# Substitutions in a minibinder against chorismate mutase

The target, chorismate mutase from Synechococcales: MAVELKDRVIDDLRACRSRADLVALDERMAVDHRDKPLHRVICEALRDRTIAPVEAARWLATLMDHRNQQLTACLNLTCQV

The starting minibinder, 79 residues long: SKEALKEEFKALAESDDPEELFIKGYRAIKAFLRMMGEIEEEEPPNEKALIKQSKEYDEDSKELAKILMKYLAEELEAQ

The two are predicted to dock like this:
Amino acid sequence: MAVELKDRVIDDLRACRSRADLVALDERMAVDHRDKPLHRVICEALRDRTIAPVEAARWLATLMDHRNQQLTACLNLTCQV
Amino acid sequence: SKEALKEEFKALAESDDPEELFIKGYRAIKAFLRMMGEIEEEEPPNEKALIKQSKEYDEDSKELAKILMKYLAEELEAQ
Repeated sequence: MAVELKDRVIDDLRACRSRADLVALDERMAVDHRDKPLHRVICEALRDRTIAPVEAARWLATLMDHRNQQLTACLNLTCQV
Repeated sequence: SKEALKEEFKALAESDDPEELFIKGYRAIKAFLRMMGEIEEEEPPNEKALIKQSKEYDEDSKELAKILMKYLAEELEAQ
């Protein structure tokens, strides 16, 4: 059931203690549910009032930070090595 | 400030430029979290990487980002 999946994902989100936990969850969603990425679950939960705006903002900002750092690392690899 | 940030969220909720929405939205969200004490001062984002990120932004994500901007503005207004 879609409602059951959403509730489980929200529980998983609230269990995350670090950027690495959240990134691992995001990657798992991409493998298990390609048509429903984690950021969409977060925003739909926000629309439904299941999560607070501060929670959504924190999770989304962390995912955005991770993506930014991945792309930055690609740009800077020649400088690091 | 709180007032400036609230007005920024309101403006972003009505934005028709997805790249601008993404970039300004990201910065506004970080400012909000810093104001709320949820994060501390961190290294600024890489701007070239941020522009690349914004080009991965699709229409579904634009609609969802606007909902977040609207709710964050309402959160600040209630205070």

The site is mostly helical, with nonpolar target residues such as Leu46, Val54, Ala57, Met64 and Leu71 among the charged Arg40, Arg47, Arg58, Asp65 and Arg67. The binder meets it with helices 2, 3 and 4 and the loops between them. Structures and binding outcomes here are all computer predictions, with nothing measured.

Each variant changes one binder residue in the parent sequence, meaning the best design so far, and is compared with that parent.

## Tyr71→Arg

Tyr71→Arg leaves computed binding about level. On helix 4, tyrosine lies against target Leu46 and Arg47. Arginine keeps the Leu46 contact and hydrogen-bonds to the Arg47 backbone, but also meets the target's positive Arg49, which may offset the new bond.

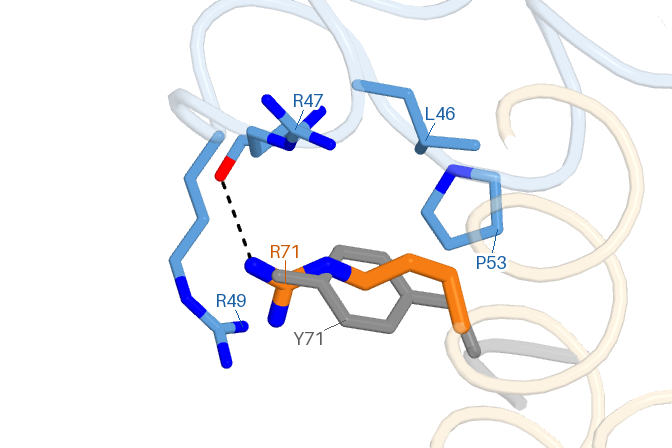
Binder Tyr71→Arg, with the old side chain gray, the new one orange, and target Leu46, Arg47, Arg49 and Pro53 blue. These views use one predicted model apiece and draw its polar contacts as dashes; a bond that most other predictions lack is treated as absent in the text.

## Leu64→Met

With Leu64→Met, the modelled interaction is essentially unchanged. This helix 4 position stays on target Cys43 and trades Arg40 for Glu44, while binder Ser61 loses its hydrogen bond to target His39. The flexible methionine seems to shift the packing without improving it.

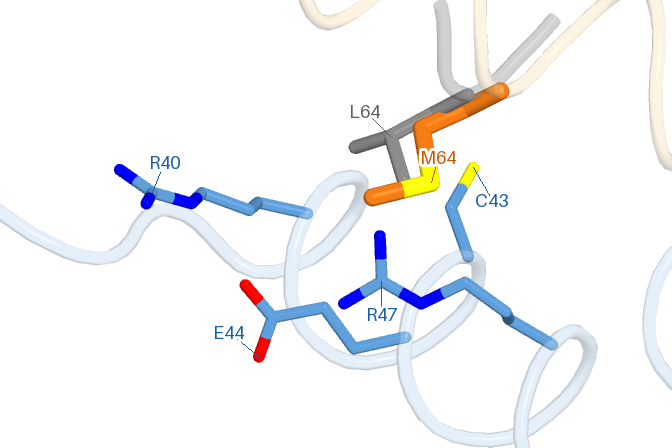
Leu64→Met beside target Arg40, Cys43, Glu44 and Arg47.

## Asn46→Asp

Asn46→Asp brings no clear predicted gain or loss. Either loop residue touches target Thr72 and makes a backbone hydrogen bond to Asn68. That bond does not need the side-chain amide, which probably explains the tolerance.

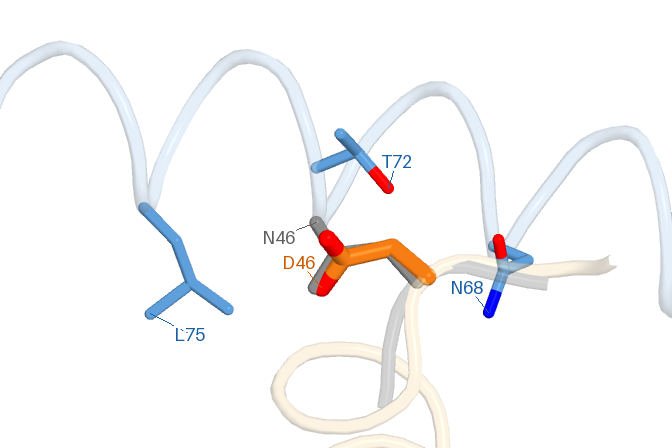
Asn46→Asp with target Asn68, Thr72 and Leu75.

## Lys52→Val

The Lys52→Val variant is expected to bind about as well as its parent. Lysine reaches from helix 3 to target Leu75, whereas the shorter valine rests on Leu71, apparently an even exchange of nonpolar contact.

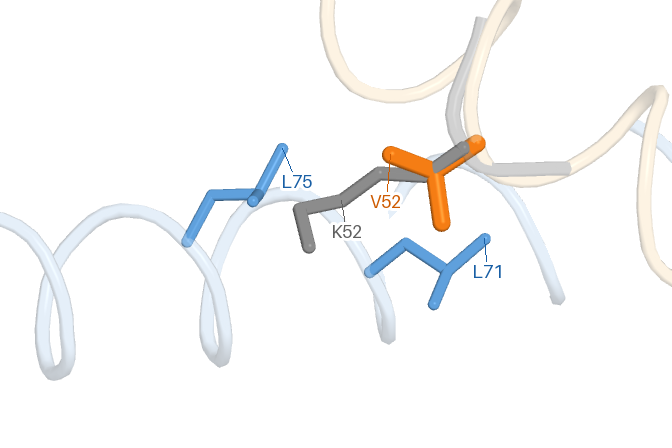
Lys52→Val near target Leu71 and Leu75.

## Leu72→Met

Computed binding holds steady with Leu72→Met. Both hydrophobic side chains sit against target Pro53 from helix 4, and methionine finds no additional partner.

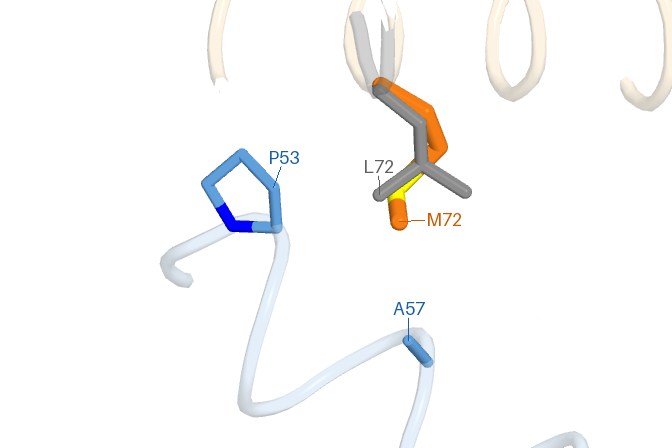
Leu72→Met alongside target Pro53 and Ala57.

## Asp60→Tyr

Asp60→Tyr is predicted to make little difference. This helix 4 position gives up its salt bridge to target Arg40, but the ring lies against Arg40 and Cys43. Binder Glu63 also gains a salt bridge to target Arg47, so the new contacts may compensate.

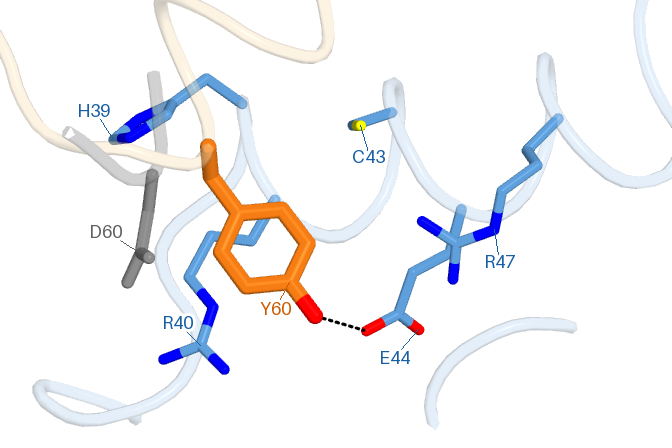
Asp60→Tyr among target His39, Arg40, Cys43, Glu44 and Arg47.

## Glu56→Gln

After Glu56→Gln, the modelled interaction is about as strong as before. Neutralizing this loop residue removes a salt bridge to target Arg67, leaving only a glancing contact with Leu71. Binder Glu63 again pairs with target Arg47, possibly covering the loss.

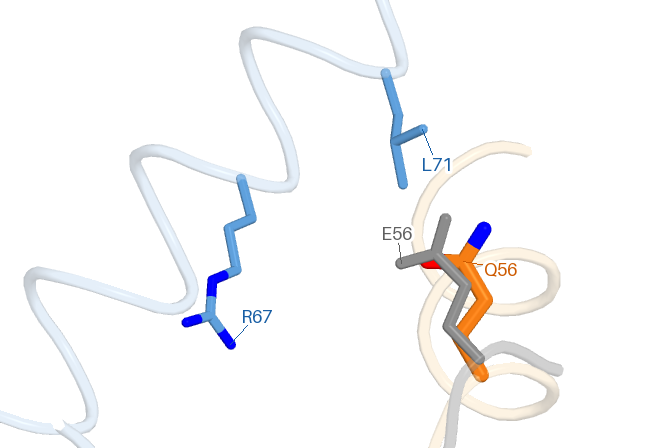
Glu56→Gln with target Arg67 and Leu71.

## Glu38→Met

Glu38→Met hardly moves computed binding. The loop keeps its contact with target Val54, while a backbone hydrogen bond to Arg58 gives way to packing against that arginine. The two arrangements appear comparable.

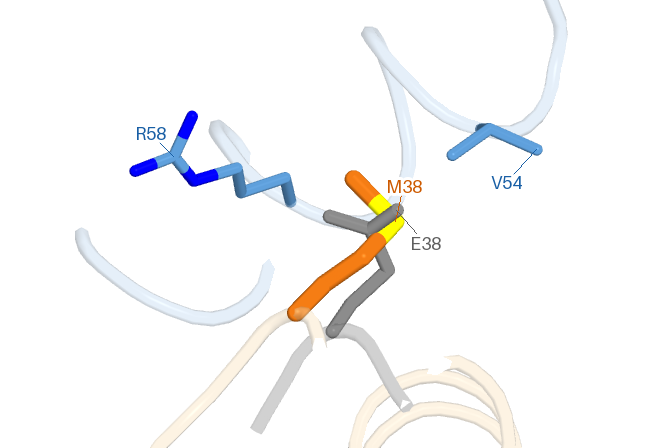
Glu38→Met next to target Val54 and Arg58.

## Asn46→Tyr

The prediction for Asn46→Tyr is roughly neutral. Tyrosine leans on target Asn68 and Gln69, replacing the backbone hydrogen bond to Asn68 and the Thr72 contact. Binder Gln53 also loses its bond to the backbone of target Met64, so the ring may disturb as much as it adds.

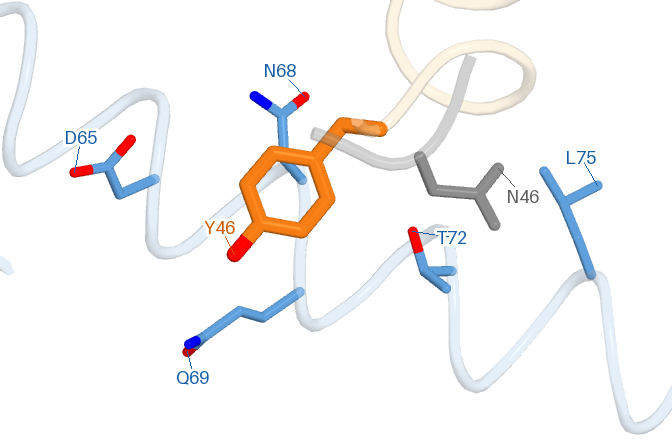
Asn46→Tyr amid target Asp65, Asn68, Gln69, Thr72 and Leu75.

## Leu64→Trp

Leu64→Trp yields no appreciable change in predicted binding. The large ring retains target Arg40 and Cys43 and extends to Glu44 and Arg47, while the bond from binder Ser61 to target His39 disappears. As with methionine, extra reach seems to offer little here.

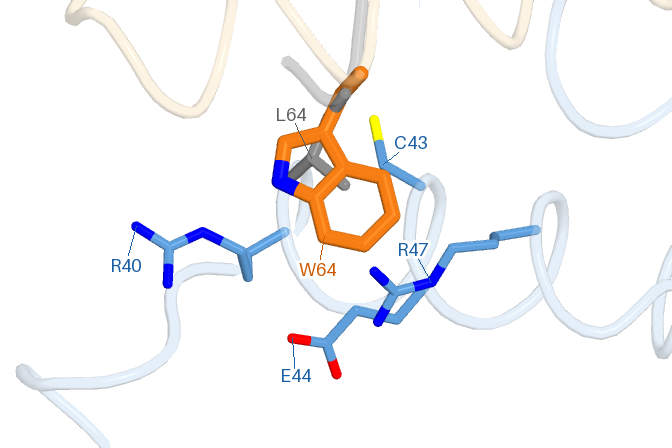
Leu64→Trp with target Arg40, Cys43, Glu44 and Arg47.

## Ile29→Leu

Ile29→Leu is expected to leave binding much as it is. On helix 2, leucine keeps isoleucine's contact with target Ala57 and adds Ala61. This small nonpolar patch appears to accept either shape.

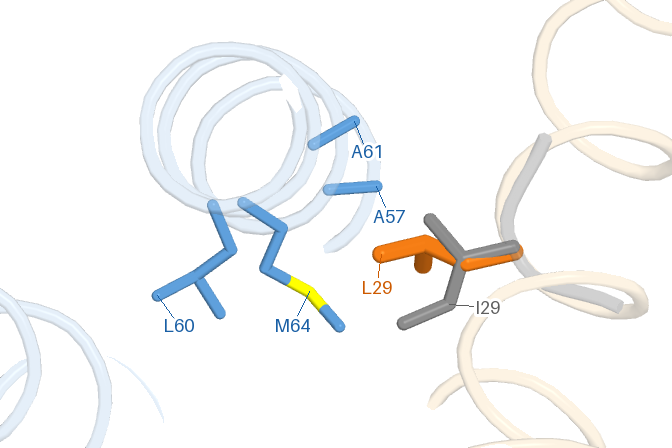
Ile29→Leu near target Ala57, Leu60, Ala61 and Met64.

## Ile51→Arg

Computed binding stays about the same with Ile51→Arg. Neither side chain at this helix 3 position engages the target consistently, although binder Lys48 now settles against target Leu75. The starting design is still the parent sequence.

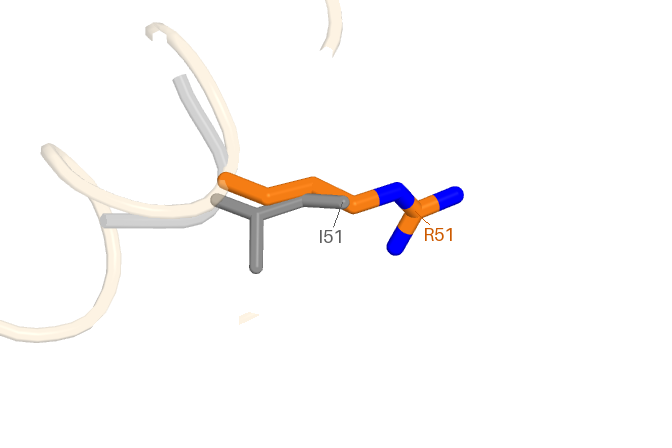
Ile51→Arg, with no target residue close enough to draw.

## Phe9→Ala

Phe9→Ala is predicted to boost binding, and this variant becomes the parent sequence. Neither residue, on helix 1, has a lasting target contact. Elsewhere, binder Glu63 gains contact with target Cys43 and a salt bridge to Arg47, and binder Leu64 moves from target Arg40 to His39. Binder Ser61 loses its bond to target His39, and binder Tyr26 its packing against target Asp65.

Removing a bulky ring may let the helices settle differently, but the contacts do not establish the cause. The same Glu63 salt bridge appears in earlier variants without a predicted gain.

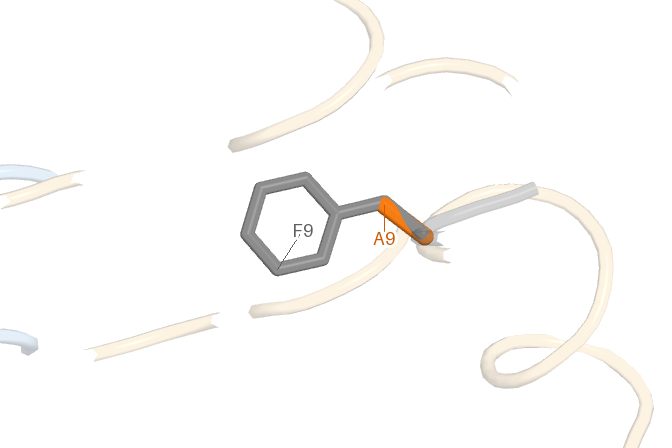
Phe9→Ala, with no target residue within drawing range.

## Lys48→Arg

Added to the Ala9 parent, Lys48→Arg leaves the modelled interaction about equal and is not kept. Lysine on helix 3 only grazes target Leu75. Arginine lies against it more fully, but its charged group gains no partner on the target.

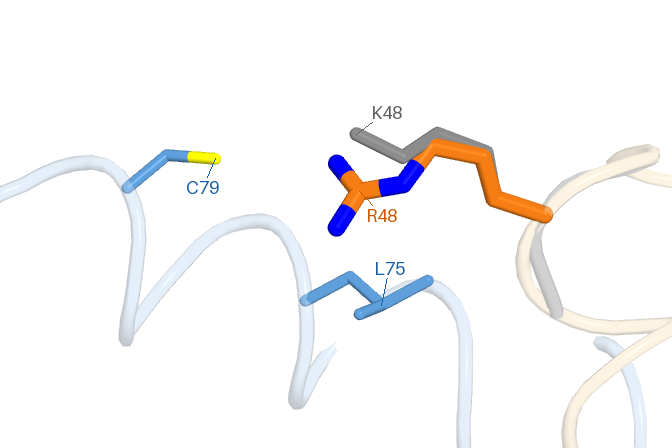
Lys48→Arg beside target Leu75 and Cys79.

## Glu63→Phe

Computed binding goes down with Glu63→Phe, so glutamate stays. From helix 4, it touches target Cys43 and forms a salt bridge with Arg47, whereas phenylalanine merely brushes Arg47. Binder Leu64 also loses contact with target His39 and Ile42, and binder Asp60 its packing against target Arg40. Replacing the charge pair with a bulky ring probably loosens this stretch of the interface.

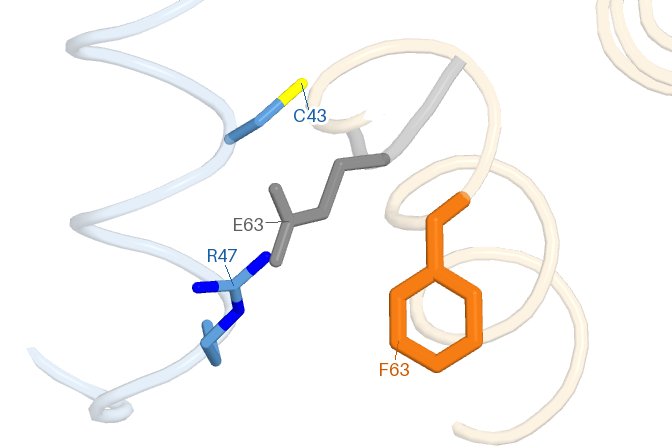
Glu63→Phe with target Cys43 and Arg47.

## Tyr71→Arg on the Ala9 parent

With Tyr71→Arg, the modelled interaction now gets stronger, and the substitution is carried forward. In this parent, tyrosine contacts target Leu46, Arg49 and Pro53 and hydrogen-bonds to the Arg47 backbone. Arginine preserves that packing but bonds instead to the backbones of target Leu46 and Ile51. Binder Ile67 also gains contact with target Cys43, and binder Glu75 with target Pro53.

Arginine's guanidinium group is well suited to donating hydrogen bonds to backbone carbonyls, which may outweigh repulsion from target Arg49. Since the same substitution is neutral in the starting design, its benefit seems to depend on Ala9, perhaps through the placement of helix 4.

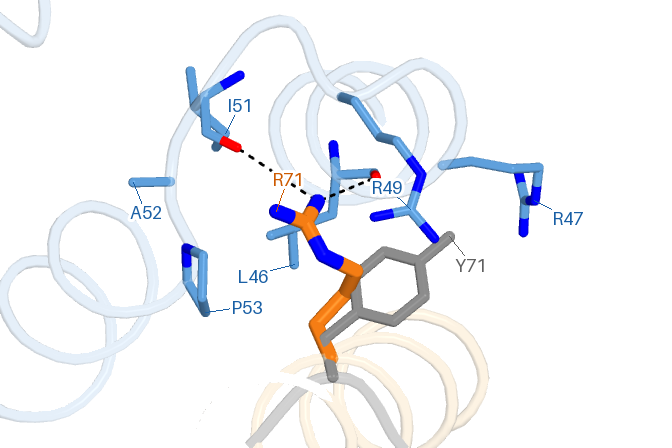
Tyr71→Arg among target Leu46, Arg47, Arg49, Ile51, Ala52 and Pro53.

## The resulting design

The best design combines Phe9→Ala and Tyr71→Arg and is expected to be a far stronger binder than the start, with a confidently modelled interface.

Its sequence: SKEALKEEAKALAESDDPEELFIKGYRAIKAFLRMMGEIEEEEPPNEKALIKQSKEYDEDSKELAKILMKRLAEELEAQ

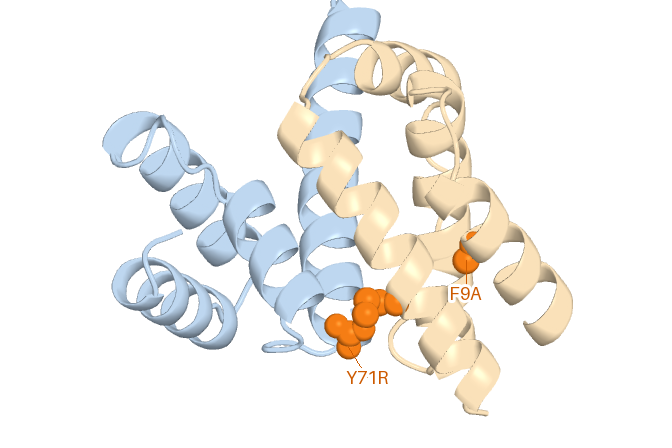
The whole final complex, with the target pale blue, the binder pale orange, and the side chains from Phe9→Ala and Tyr71→Arg as orange spheres.

## What this target wants from a binder

The predictions favor nonpolar packing supported by acidic side chains. On helix 2, aromatic Phe22 and Tyr26 cover target Met64, while binder Ile29, Phe32 and Leu33 gather around target Ala57. On helix 4, aliphatic Leu64, Ile67 and Leu68 cover the surface around target Cys43 and Leu46.

Binder Glu38, Glu56, Asp60 and Glu74 pair with target Arg58, Arg67, Arg40 and Arg49, respectively, although the charge at 56 or 60 can be removed from the starting design with little predicted effect. Binder Lys30 supplies a positive partner for target Asp65, and binder Gln53 hydrogen-bonds to target Asn68 and the Met64 backbone.

The predictions also favor a small alanine at binder position 9 and, alongside it, an arginine at 71 that reaches the target backbone. They argue against phenylalanine in place of Glu63, even though that glutamate is not among the final design's steady contacts. Simply enlarging binder positions 46, 60 or 64 brings no predicted gain in the starting design.